A binder for this site on the HPt domain-containing protein from Persicobacter had to cover a chemically mixed stretch of helices, where leucines and aromatic rings lie among hydroxyl groups and charges of both signs. The problem was to bury the greasy parts without leaving their polar neighbours short of partners. All structures and outcomes here came from computation, and none was tested at the bench.

Target sequence: MIEKNTVRMIQPHSTITAPIQPNHFNIHLKLDRFCEEDLSLKKELTHLYRKSFIDFQMSFGNFLANKDYEAFRFLNHKLYSSFELLELHELKKTMSEAMEWFKDGNFDPAVQKELCQRVEKMCRQIIYELDQISQ

Starting binder, an 80-residue minibinder: SKRKKVLEMIAQFLEDNKDSGKTADELLIDAQKEFTEKLKGDKEEQKILYVLVQVLHDSVDENNLTPEQLKALVEEMIAQ

The starting binder used its second and third helices. On helix 2, I29 and Q32 lay against the target's H77 and Y80, respectively. On helix 3, K47 met target F34, Y50 met S81, V51 met L45, V55 met L48 and H57 met K78. Binder Q54 hydrogen-bonded to target S52, while binder D61 and E62 formed salt bridges with target K78 and K51. Each trial put one binder mutation into the running best, which was initially this design.

## Trial 1: Q54->Y

With Q54->Y, predicted binding was weaker than for the starting design. The glutamine, on helix 3, had hydrogen-bonded to target S52, and the tyrosine variant could not be placed reliably. A large, rigid ring may have fitted poorly there, though no dependable contacts were available to confirm that.

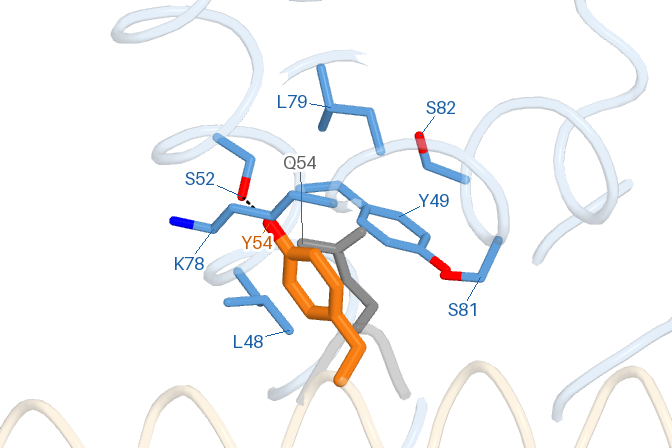
Q54->Y near target Y49, S52 and S81, with the old side chain in gray, the new one in orange and target residues in blue. Here and below, any dashes link polar atoms that lie close in one sampled model; a bond that most other predictions lack is treated as absent in the text.

## Trial 2: Y50->R

Y50->R brought a large predicted loss. One turn earlier on helix 3, the tyrosine had rested against target S81; with arginine, the model settled on no trustworthy arrangement. A flexible, charged chain was probably a poor substitute for the ring's broad packing surface.

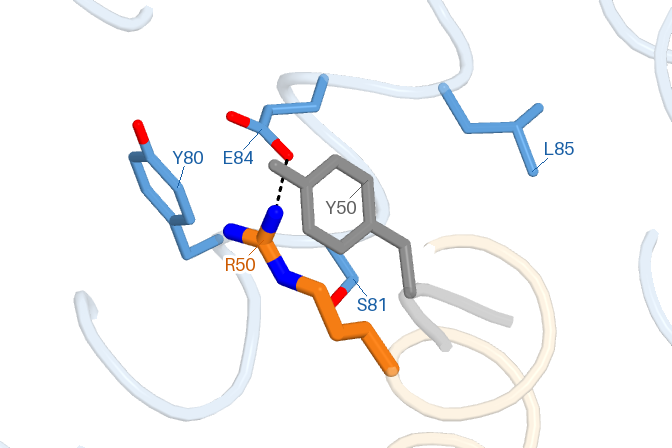
Y50->R with target Y80, S81, E84 and L85.

## Trial 3: Y50->L

The Y50->L variant was less likely to bind, by the model, though the setback was smaller than with arginine. The ring's contact with target S81 again gave way to an uncertain complex. Leucine kept the hydrophobic character, so the two results suggested that the tyrosine's shape or hydroxyl also mattered.

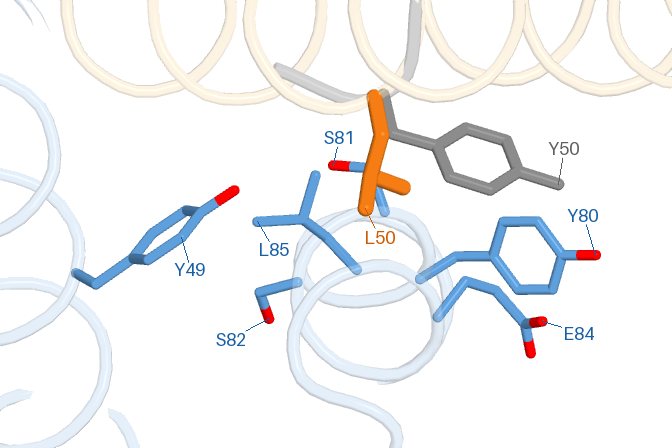
Y50->L laid onto the earlier design's pose, near target Y80, S81, E84 and L85.

## Trial 4: Q32->S

Predicted affinity decreased with Q32->S. This helix 2 glutamine had leaned on target Y80, and the serine variant had no well-defined placement. Serine is polar too, but may have been too short to reach the ring. The starting design remained the running best.

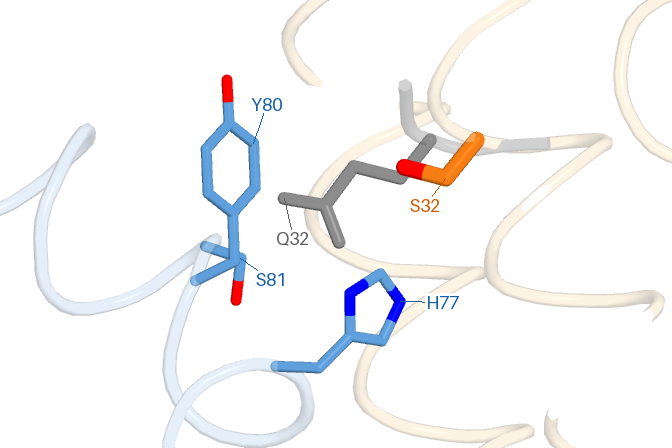
Q32->S with target H77, Y80 and S81.

## Trial 5: T36->K

T36->K produced a large predicted gain and became the running best. The threonine, on helix 2, had made no consistent contact, whereas lysine lay against target E84 and formed a salt bridge with it. Length and positive charge plausibly let it reach a partner that threonine could not. Elsewhere, binder D25 paired with target R73, binder K43 met target E36, and binder Q54 gained a hydrogen bond to the backbone of target K78, so the benefit may have extended beyond the lysine's own ion pair.

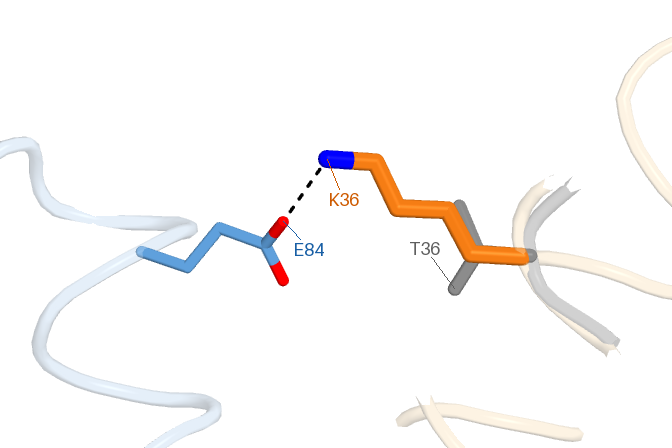
T36->K beside target E84, with the old binder laid onto the new pose.

## Trial 6: Q54->D

The modelled interface improved greatly when Q54->D was added to the K36 design. Glutamine had packed against target L48 and Y49 and hydrogen-bonded to S52, S81 and the K78 backbone. Aspartate instead nestled against target Y49, S81 and S82, hydrogen-bonding to each. A compact carboxylate is a strong acceptor, which probably suited this cluster of hydroxyl-bearing residues.

The binder also shifted. Its D25 left target R73 and H77 for a salt bridge with K78, its E26 lost a bridge to R73, and its I29 gained packing against F74 and K78. T36->K/Q54->D was carried forward as the running best.

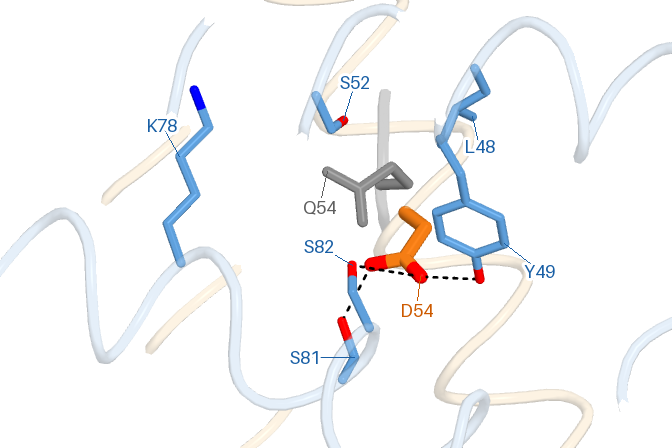
Q54->D among target L48, Y49, S52, K78, S81 and S82.

## Trial 7: I29->Y

Predicted binding was much weaker with I29->Y. Isoleucine had sat against target F74, H77 and K78, but tyrosine found no lasting partner. Other helix 2 contacts disappeared too: the D25 bridge to target K78, K33 against H77 and K36 against Y80. The isoleucine's shape seemed to help seat the whole helix.

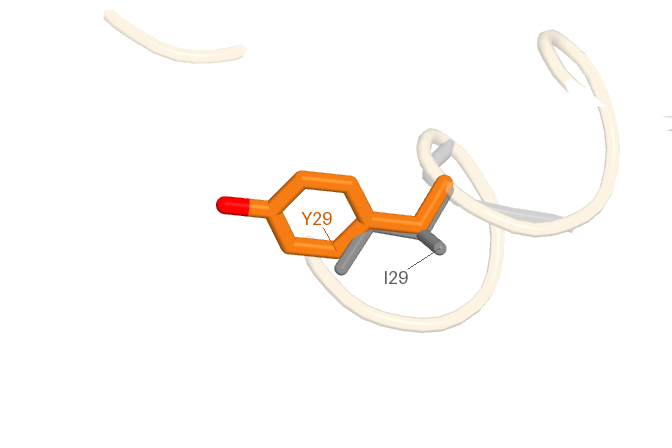
I29->Y with the old binder laid onto the new pose and no target residue close enough to be drawn.

## Trial 8: K47->Q

K47->Q left predicted affinity essentially unchanged. On helix 3, glutamine preserved the lysine's packing against target F34 and also reached L85, while binder I48 picked up F34. The positive charge therefore looked dispensable, and the added contacts brought no clear benefit. The running best kept K47.

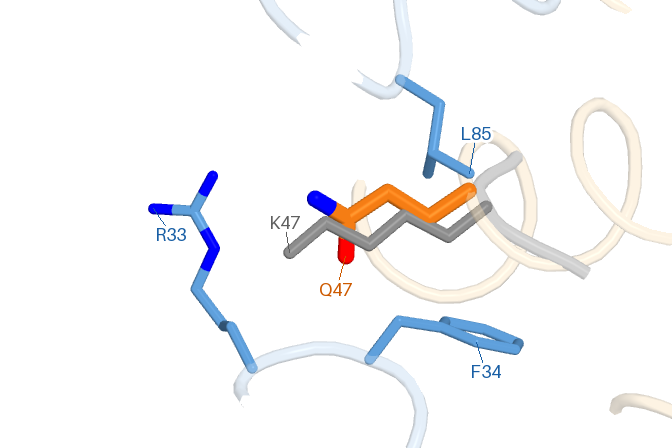
K47->Q with target R33, F34 and L85.

## Trial 9: D25->T

D25->T led to a predicted loss. The helix 2 aspartate had touched target F74 and formed a salt bridge with K78; neutral threonine held no regular contact. The binder moved, and its I29 came off target F74, H77 and K78. New contacts, from binder R3 to target L41 and the F34 backbone and from binder K47 to target E84, did not compensate. The ion pair had probably helped to tether helix 2.

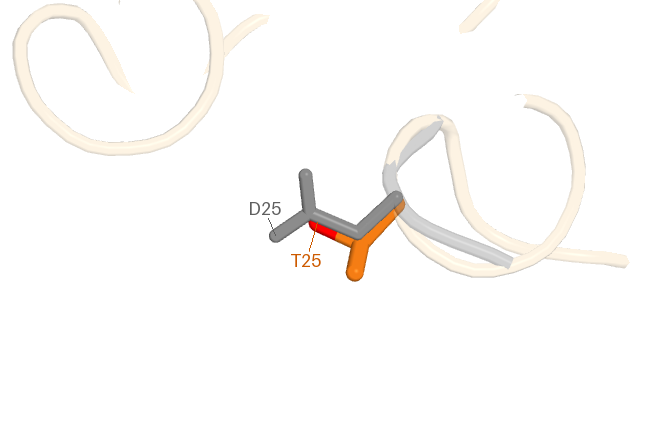
D25->T with the old binder laid onto the new pose and no target residue within drawing range.

## Trial 10: D54->M

By the model, D54->M made the binder far less likely to bind. Aspartate had hydrogen-bonded to target Y49, S81 and S82, while the methionine variant could not be positioned with confidence. A longer, largely nonpolar side chain would presumably leave those groups without a good partner.

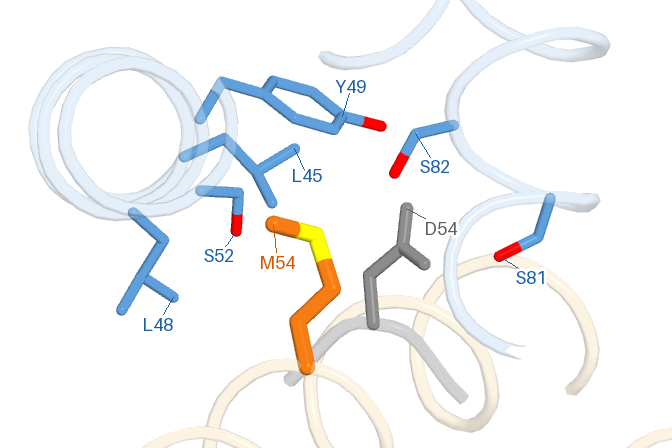
D54->M among target L45, L48, Y49, S52, S81 and S82.

## Trial 11: D54->H

Predicted affinity decreased with D54->H, although less than with methionine. Histidine packed against target L48, Y49, K78 and L79 and hydrogen-bonded to S52, S81 and the K78 backbone, much as the original glutamine had. It lacked aspartate's hydrogen bonds to Y49 and S82, and binder D25 and I29 both lost target K78. Fresh packing elsewhere, including binder H57 against target F74, was not enough. Which hydrogen bonds formed seemed to matter more than how widely the side chain made contact.

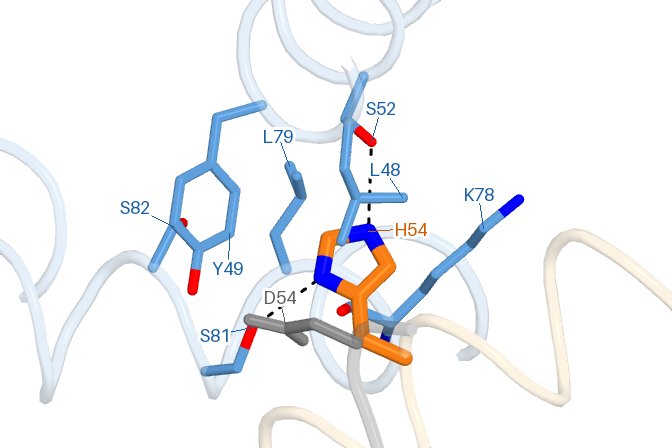
D54->H among target L48, Y49, S52, K78, L79, S81 and S82.

## Trial 12: E62->P

The modelled interface deteriorated sharply with E62->P. The helix 3 glutamate had formed a salt bridge with target K51; proline lay against target F74 in a shifted complex. Binder D25 returned from target K78 to R73 and H77, and binder I29 traded F74 and K78 for Y80. Proline both removes the charge and tends to disrupt helices, and this trial could not separate those effects.

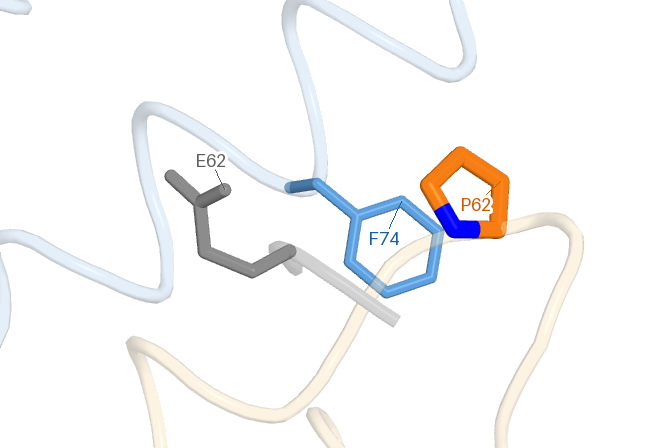
E62->P beside target F74, with the old binder laid onto the new pose.

## Trial 13: Q32->K

Q32->K weakened predicted binding. Glutamine's packing against target Y80 vanished, and lysine made no persistent contact in its place. The binder shifted, gaining the R3 and K47 contacts seen in trial 9 while D25 lost target K78 and I29 lost F74 and H77. Taken with the serine result, this suggested a preference for a neutral side chain of glutamine's reach.

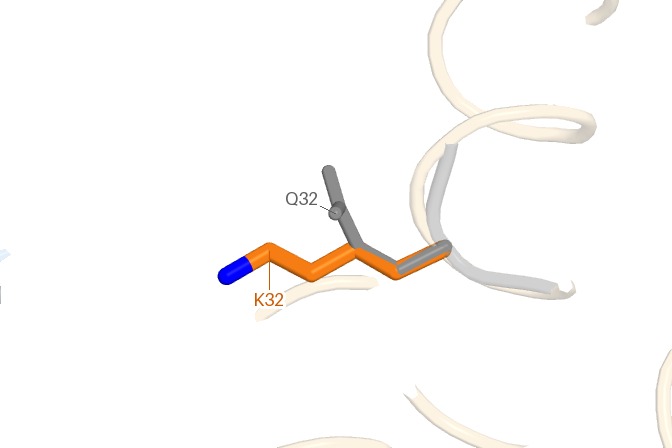
Q32->K with the old binder laid onto the new pose and no target residue near enough to appear.

## Trial 14: D54->A

A large predicted loss followed D54->A. In place of aspartate's hydrogen bonds to target Y49, S81 and S82, the methyl group only grazed L48 and S81. Binder D25 and I29 also let go of target K78, and binder K33 of H77. Small size alone apparently could not stand in for the carboxylate.

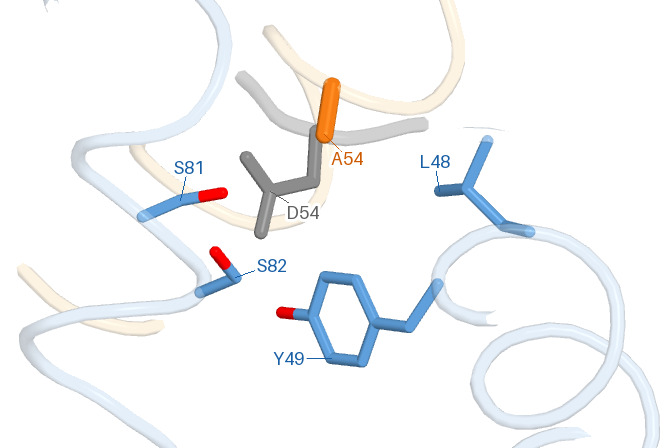
D54->A with target L48, Y49, S81 and S82.

## Trial 15: H57->D

The H57->D variant was less likely to bind, by the model. The helix 3 histidine had packed against target K78, and aspartate, despite its complementary charge, made no stable contact. The binder shifted, breaking the D25 bridge to K78 and taking I29 off target F74 and H77. With binder D25 and D61 already paired to that lysine, another acid may have added repulsion while removing a useful packing surface.

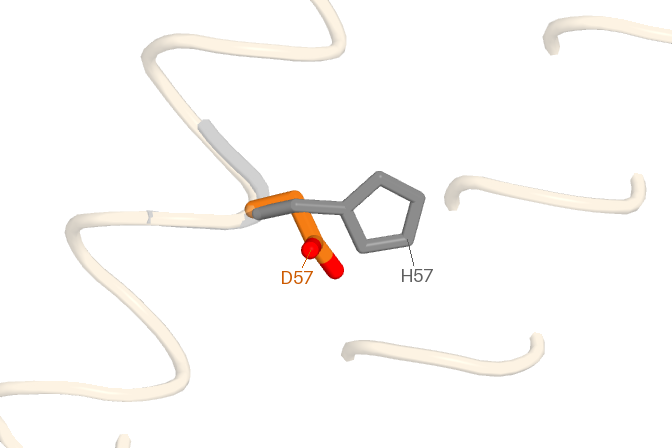
H57->D with the old binder laid onto the new pose and no target residue close enough to be shown.

## Trial 16: D54->G

Predicted affinity fell steeply with D54->G. No side chain remained to hydrogen-bond with target Y49, S81 and S82, and the model gave no dependable complex. Glycine may also have loosened helix 3, but the alanine result suggested that losing the carboxylate was damaging enough.

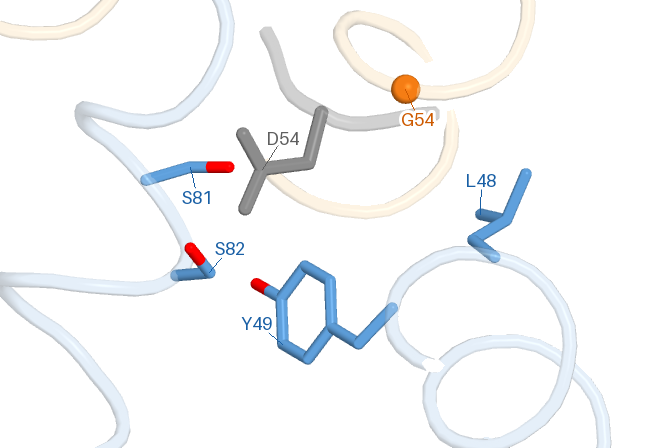
D54->G with target L48, Y49, S81 and S82.

## Trial 17: I29->L

With I29->L, the modelled interface deteriorated, though less than with tyrosine. Leucine kept none of isoleucine's packing against target F74, H77 and K78. The binder shifted, and its D25, Q32 and K33 lost target K78, Y80 and H77, respectively. Since the two side chains are isomers, the position of the branch probably mattered beyond hydrophobicity alone.

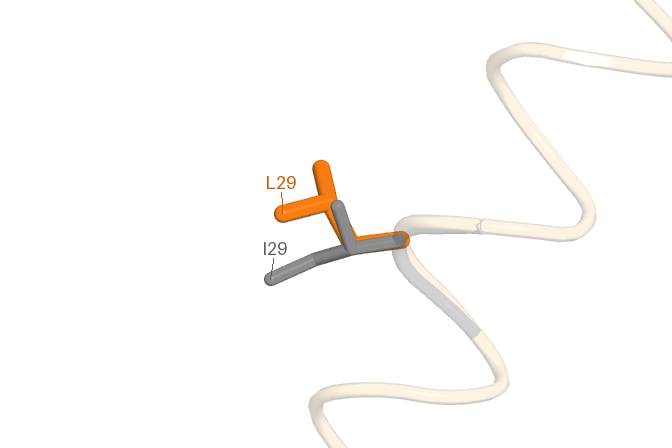
I29->L with the old binder laid onto the new pose and no target residue in range to be drawn.

## Trial 18: V51->Y

V51->Y made predicted binding far weaker. This helix 3 valine had fitted against target F34, L45 and L85, and the tyrosine variant had no reliable placement. The hydrophobic patch may have had too little room for a ring, or no partner for its hydroxyl.

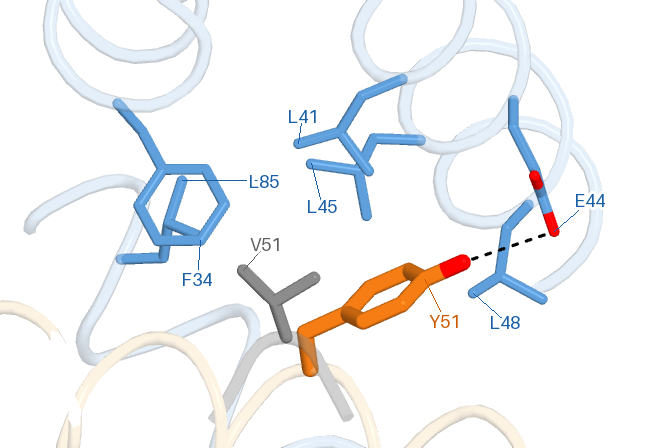
V51->Y among target F34, L41, E44, L45, L48 and L85.

## What the target wants

The best design overall was T36->K/Q54->D, with much stronger predicted binding than the start and a confidently modelled interface.

Final binder: SKRKKVLEMIAQFLEDNKDSGKTADELLIDAQKEFKEKLKGDKEEQKILYVLVDVLHDSVDENNLTPEQLKALVEEMIAQ

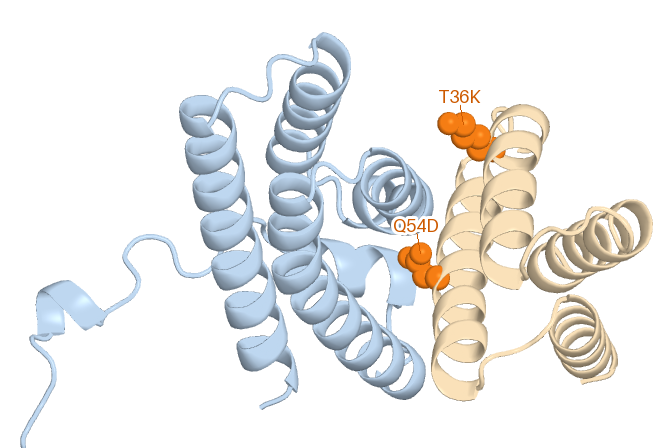
The final complex, with the target pale blue, the binder pale orange and the side chains that differ from the start as orange spheres.

On binder helix 3, the predictions favored aspartate at 54, hydrogen-bonded to target Y49, S81 and S82. They also favored tyrosine at 50, spread over target Y80, S81, E84 and L85, and compact valine at 51 against F34, L45 and L85. Histidine at 57 was preferred to an acid beside target K78, while position 47 accepted lysine or glutamine. Binder D58 and E62 paired with target K51, and D61 with K78, although D58 and D61 were never varied.

On helix 2, the model preferred aspartate at 25 for target K78, isoleucine at 29 for F74, H77 and K78, glutamine at 32 for Y80, and lysine at 36. That lysine first bridged to target E84, but in the final complex it packed against and hydrogen-bonded to Y80, so its value may lie in reach as much as in charge.

The predictions argued against nonpolar, tiny or bulky replacements at binder position 54, tyrosine at 29 or 51, giving up the ring at 50, and proline at 62. They also disfavored the changes, even one as mild as I29->L, that loosened helix 2 from target F74, H77 and K78.